# Mutating a nanobody against Protein L

A lysine on a strand near the C-terminus stands out in this site on bacterial Protein L, where the other residues lie in loops or helices.

Target sequence: MSWWIDGSKLTKSDGKKEWWTTVYGPGDDVPVSGIYRCLGCNREITSNAPDRFPPQNHHQHSAAQGKIRWKLNVRTNTTGE

Starting nanobody (VHH): DVQLVESGGGLVQAGGSLRLSCAASGFTFSKHIMYWGRQAPGKGREWVSGIGGRHGSPYYASSVKGRFTISRDNAKNTLYLQMNNLKPEDTALYYCATPINSVYSYYDDDDYWGQGTQVTVSS

Predicted complex (target, then binder):
Amino acid sequence: MSWWIDGSKLTKSDGKKEWWTTVYGPGDDVPVSGIYRCLGCNREITSNAPDRFPPQNHHQHSAAQGKIRWKLNVRTNTTGE
Amino acid sequence: DVQLVESGGGLVQAGGSLRLSCAASGFTFSKHIMYWGRQAPGKGREWVSGIGGRHGSPYYASSVKGRFTISRDNAKNTLYLQMNNLKPEDTALYYCATPINSVYSYYDDDDYWGQGTQVTVSS
Repeated sequence: MSWWIDGSKLTKSDGKKEWWTTVYGPGDDVPVSGIYRCLGCNREITSNAPDRFPPQNHHQHSAAQGKIRWKLNVRTNTTGE
Repeated sequence: DVQLVESGGGLVQAGGSLRLSCAASGFTFSKHIMYWGRQAPGKGREWVSGIGGRHGSPYYASSVKGRFTISRDNAKNTLYLQMNNLKPEDTALYYCATPINSVYSYYDDDDYWGQGTQVTVSS
């Protein structure tokens, strides 16, 4: 879980854009800049569009952690709007 | 409706090879990560390999790395698993899967699953 301090500086999304619902894998294109959570190991990364998610050799799981899955948690406001 | 239909299983001697296929429909295949999993008799489901969408990398469970190769053909909506140097412990029902994408569940591992294709490796 990410730490935060002032919820008034965060905007709740309606969740309708596909980047909120899509599960991303190793090497996929990062759709929008933000904080992504690995659903297998619960570690988070900061990722920027148009970079790619880490390949397996840069983010490894034990057998218990299973498959690598990235999901957007917090989208950064890169435009100021 | 999401449908996943596996094929290419069979009986093969140890050291042999098989190529599995998974025909997918009912979703935008190129935008979805895809997996192969397997279930041996009397055991739980085990993930085998995964591959990202348009530009994603393949990745593998340690037990199959170097022997299995996952690939996809987005034009044909088809996922593949090339299995080489098969061992008796690879005997299992093999199925393809893709995540149910949801806003509200970070821990929900509900996937759409195919019915599977049997692979039997004799010694």

That lysine is target K71, numbering each chain sequentially rather than by an antibody scheme. The binder's CDR3 loop starts out against it, while CDR1 covers target V23 and Y24, and CDR2 meets target P26, D28 and D29. All structures and binding outcomes here are computer predictions, not measurements. Each trial mutates the parent sequence, meaning the best design so far.

## 1. Y106→F

For Y106→F, predicted binding to the target is lower. Binder Y106 in CDR3 rests against target K71. Phenylalanine keeps that contact and adds target R37, L39 and N73, but binder N101 loses its hold on target T21, T22 and V23. The extra packing apparently fails to repay that loss.

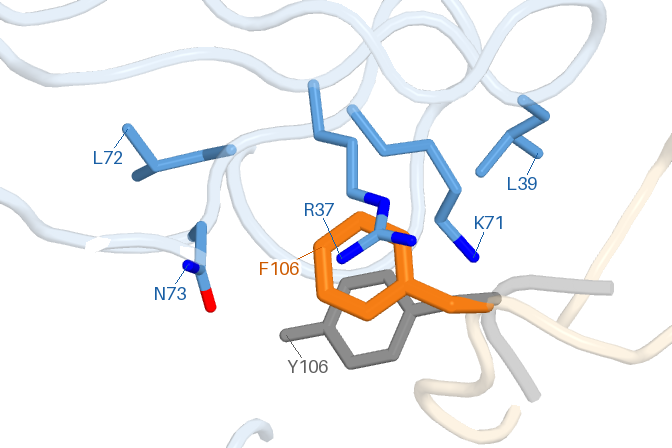
Y106→F, with the old side chain gray, the new one orange, and target residues including R37, L39 and K71 blue. Here and below, any dashes link polar atoms that lie close in one sampled model; only those that persist from model to model count as bonds in the text.

## 2. I33→S/N101→S

Carrying I33→S/N101→S, the binder is predicted to attach far less firmly. In the parent sequence, I33 covers target V23 and Y24, while N101 hydrogen-bonds to the V23 backbone. The variant has no reliable placement. Serine plausibly offers too little hydrophobic surface at 33 or too little reach at 101.

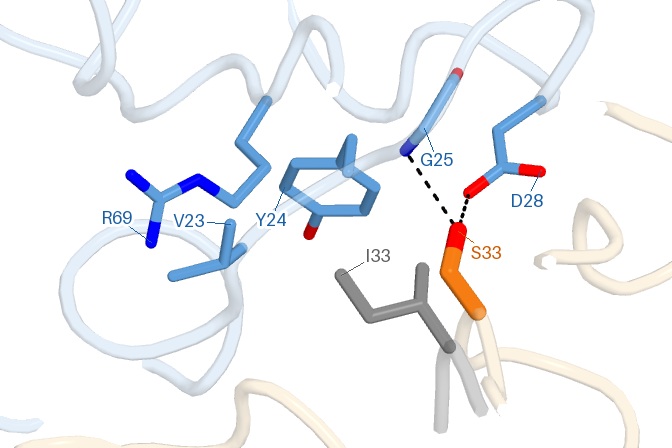
I33→S beside target V23, Y24 and G25.

## 3. S105→W/Y107→I

Note that S105→W/Y107→I is expected to weaken the complex greatly. Binder S105 hydrogen-bonds through its backbone to target K71, whereas binder Y107 has no lasting contact. No convincing complex emerges. Tryptophan may crowd CDR3, though losing the tyrosine could also change the loop's shape.

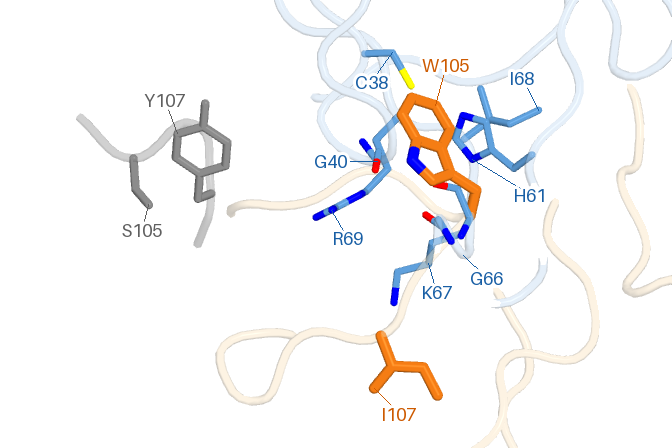
S105→W/Y107→I overlaid on the parent's pose, with target K67, I68 and R69.

## 4. Y59→R

The predicted binding outlook for Y59→R is strongly negative. Binder Y59 in CDR2 lies against target P26, Q56, K67 and I68 and hydrogen-bonds to the I68 backbone. With arginine, the binding geometry becomes uncertain. A flexible cation is probably a poor substitute for a flat ring, especially near a target lysine.

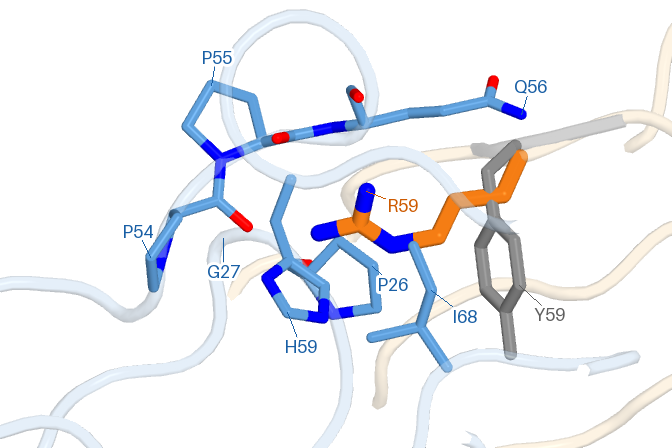
Y59→R overlaid on the parent's pose, with target P26, Q56 and I68.

## 5. V103→I

Adding V103→I should leave predicted binding about the same. Binder V103 in CDR3 touches target G15, and the longer isoleucine also reaches target W20. The added contact brings no clear benefit, so the parent sequence keeps valine.

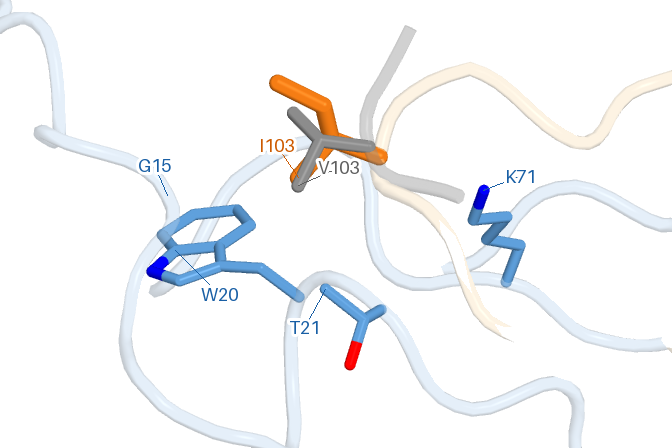
V103→I near target G15, W20, T21 and K71.

## 6. I33→P/Y107→F

For I33→P/Y107→F, computed binding is much lower, with no dependable bound arrangement. Proline removes a backbone NH and may spoil the fit of binder position 33 against target V23 and Y24. Binder Y107 has no steady target contact to lose, but its mutation could still contribute.

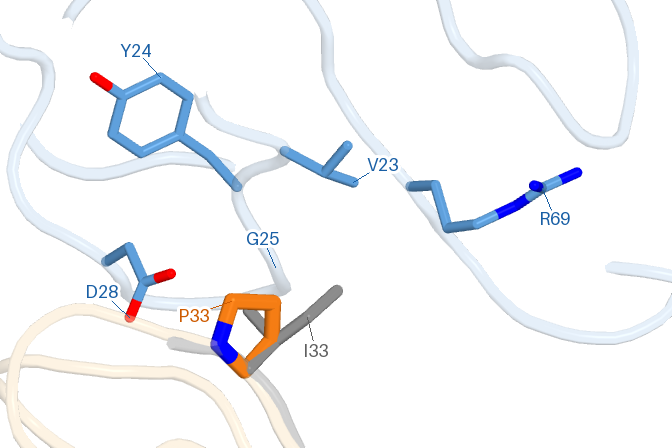
I33→P overlaid on the parent's pose, with target V23 and Y24.

## 7. S105→Q/Y106→H

Carrying S105→Q/Y106→H, the binder is expected to attach less firmly. Both original residues engage target K71, serine through its backbone and tyrosine by packing. The new contacts cannot be assigned reliably. Histidine may cover the lysine less well, or glutamine may be too long here.

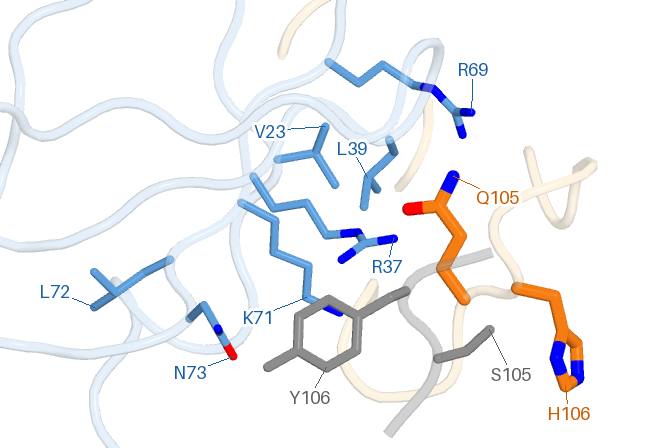
S105→Q/Y106→H overlaid on the parent's pose, with target L39, R69 and K71.

## 8. I33→T/H55→Y

Note that I33→T/H55→Y is expected to weaken the complex severely. Threonine puts a hydroxyl where isoleucine meets target V23 and Y24. Tyrosine replaces a CDR2 histidine that hydrogen-bonds to target D29 and leans on target R52. Either could be responsible, and the variant's placement is too uncertain to say more.

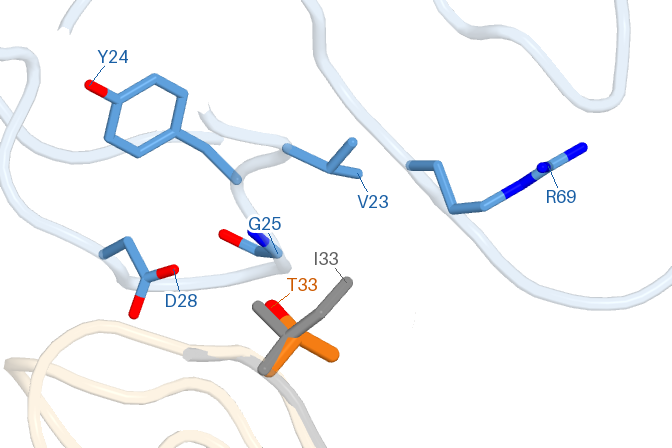
I33→T overlaid on the parent's pose, with target V23, Y24 and D28.

## 9. N101→D/S105→N

The predicted binding outlook for N101→D/S105→N is positive. Binder D101 gives up the hydrogen bond to target V23 and only grazes target T21 and T22. However, where binder S105 offered its backbone to target K71, N105 uses its side chain to hydrogen-bond to both K71 and the target T21 backbone.

An amide can donate and accept hydrogen bonds, which plausibly suits this bridging role, although neither mutation is tested alone. Both enter the parent sequence.

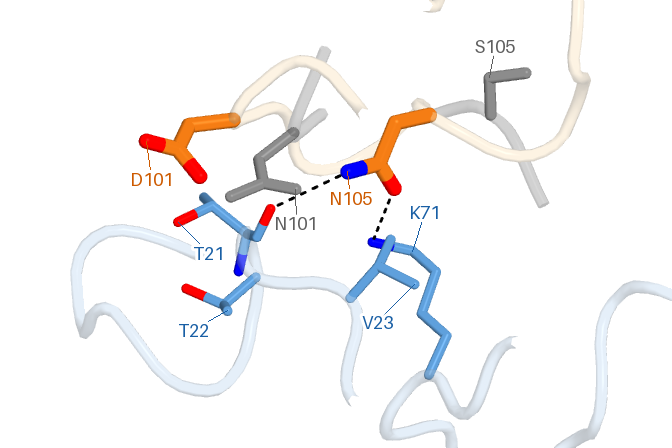
N101→D/S105→N with target T21, T22, V23 and K71.

## 10. H55→R/V103→Y

Adding H55→R/V103→Y should make modelled binding much weaker. Binder R55 turns the hydrogen bond with target D29 into a salt bridge, though it sits near positively charged target R52. Binder Y103 touches target G15 and T21 but lacks valine's backbone bond to target K71.

Binder S102 and N105 also lose their bonds to target T21, and N105 releases K71. This suggests that the bulky ring disturbs CDR3, but the pair does not isolate it.

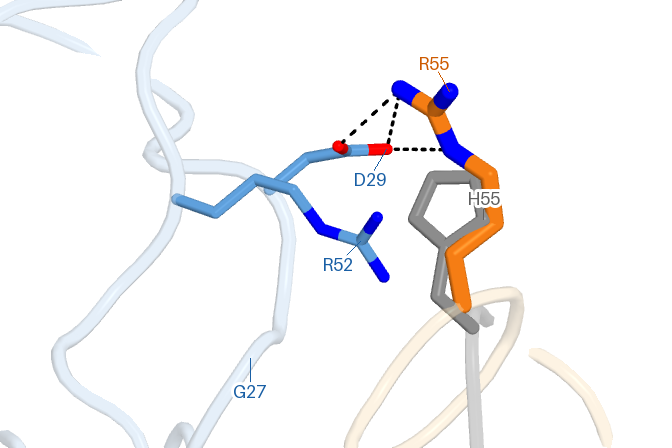
H55→R with target G27, D29 and R52.

## 11. V103→H

For V103→H, predicted binding is far lower. Histidine loses valine's contact with target G15 and merely brushes target K71. Binder S102 and N105 lose their bonds to target T21, and S102 also lets go of K71. Binder D101 gains packing on T21 and a salt bridge to K71, apparently too little to replace the disrupted network.

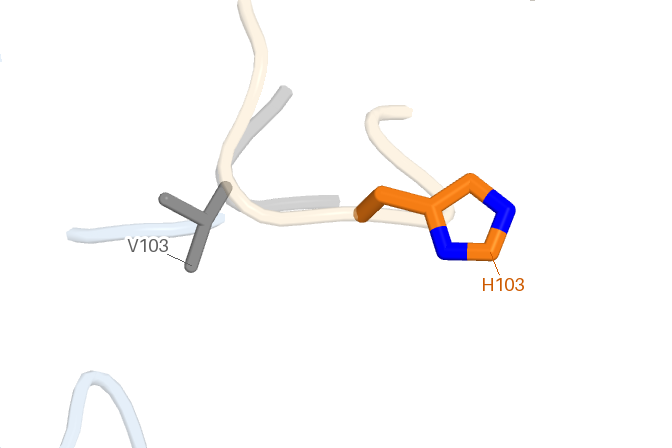
V103→H with the old binder overlaid on the new pose and no target residue close enough to draw.

## 12. Y35→Q/Y106→D

Carrying Y35→Q/Y106→D, the binder is predicted to attach much less firmly. Binder Y35 and Y106 lie against target K67 and K71, respectively, and the variant finds no trustworthy fit. Aromatic rings may suit the lysines' hydrocarbon stems better than smaller polar groups do, even one of opposite charge.

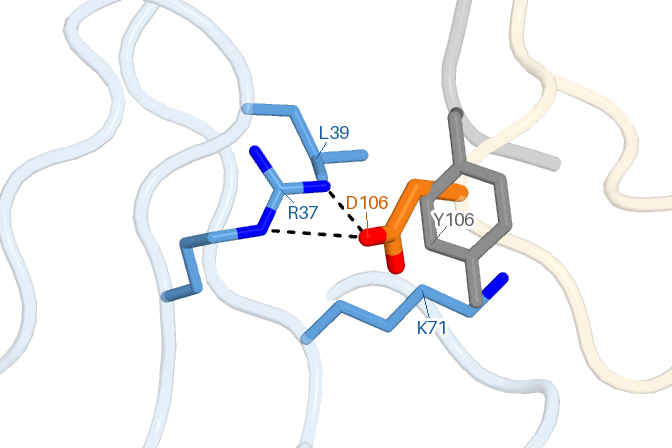
Y106→D with target R37, L39 and K71.

## 13. V103→P

Note that V103→P is expected to strengthen the complex. Proline drops the packing against target G15 but keeps the backbone hydrogen bond to target K71. These contacts alone don't explain the gain; proline may hold CDR3 in a suitable shape. P103 joins the parent sequence.

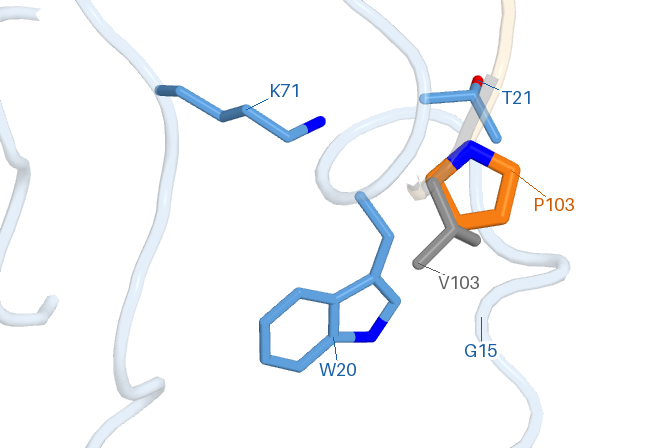
V103→P near target G15, W20, T21 and K71.

## 14. G53→A/H55→R

The computed binding outlook for G53→A/H55→R is positive. Binder A53 retains glycine's backbone bond to target D28 and may stiffen CDR2. Binder R55 replaces histidine's hydrogen bond to target D29 with a salt bridge, and adds a backbone bond to target R52 while still lying against it, despite their like charges.

Both mutations are carried forward, with the credit unresolved. Arginine is evidently acceptable here, which points toward V103→Y as the problem in trial 10.

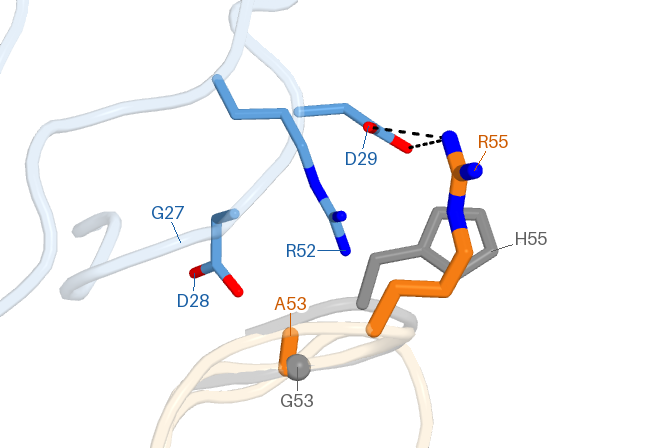
G53→A/H55→R with target D28, D29 and R52.

## 15. I33→T/D101→P

Adding I33→T/D101→P should make predicted binding far weaker, leaving no well-defined complex. Binder D101 only skims target T21 and T22, but proline could distort its loop. Threonine again reduces the hydrophobic surface facing target V23 and Y24. Every replacement of binder I33 fares badly, though always alongside another mutation.

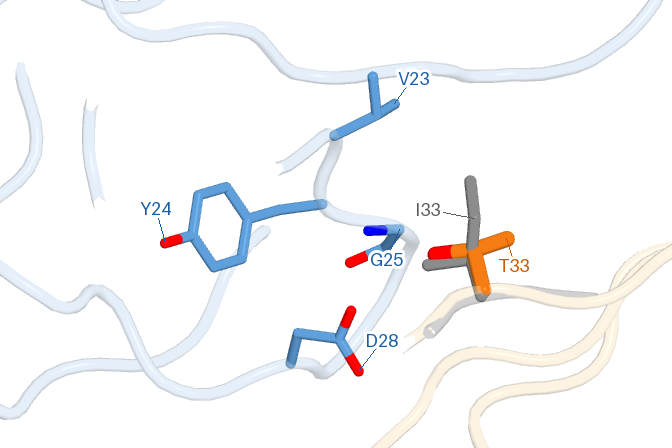
I33→T overlaid on the parent's pose, with target V23, Y24 and G25.

## 16. Y59→P/D108→N

For Y59→P/D108→N, expected binding is much lower, and the binder cannot be placed with confidence. Proline removes the tyrosine that meets target P26, Q56, K67 and I68. Asparagine removes the charge behind binder D108's salt bridge to K67. Trial 4 suggests that the tyrosine matters, but both losses may count.

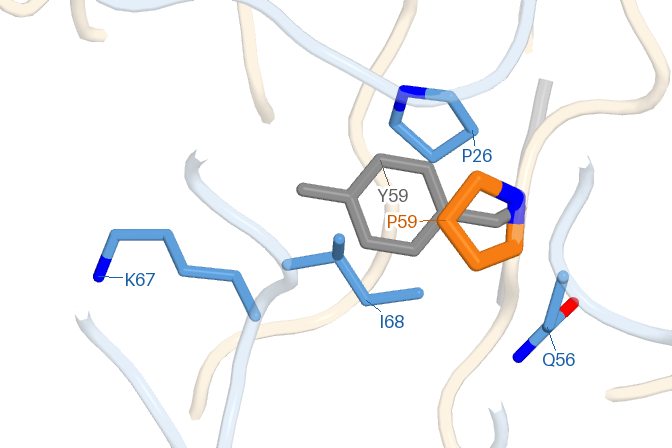
Y59→P overlaid on the parent's pose, with target P26, Q56, K67 and I68.

## What this target wants

The best design carries G53→A/H55→R/N101→D/V103→P/S105→N and is predicted to bind far better than the starting nanobody.

Final sequence: DVQLVESGGGLVQAGGSLRLSCAASGFTFSKHIMYWGRQAPGKGREWVSGIGARRGSPYYASSVKGRFTISRDNAKNTLYLQMNNLKPEDTALYYCATPIDSPYNYYDDDDYWGQGTQVTVSS

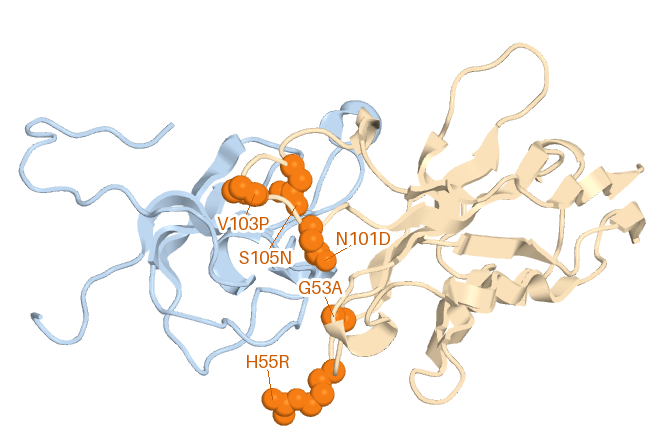
The whole final complex, with the target pale blue, the binder pale orange and the side chains that differ from the start as orange spheres.

The predictions favor a CDR3 that hydrogen-bonds to target T21 and K71, using the backbone of binder S102, proline at 103 and a short amide at 105, introduced together with D101. They favor keeping binder tyrosines at 59 and 106 and, on evidence from paired mutations only, hydrophobic I33 against target V23 and Y24, plus binder Y35 and acidic D108 at target K67. Opposite target D28 and D29, they favor a small residue at binder position 53 combined with arginine at 55.

They disfavor aromatic rings at 103, polar residues or proline at 33, and mutations that gain a local contact at the cost of CDR3's hydrogen bonds to target T21 and K71.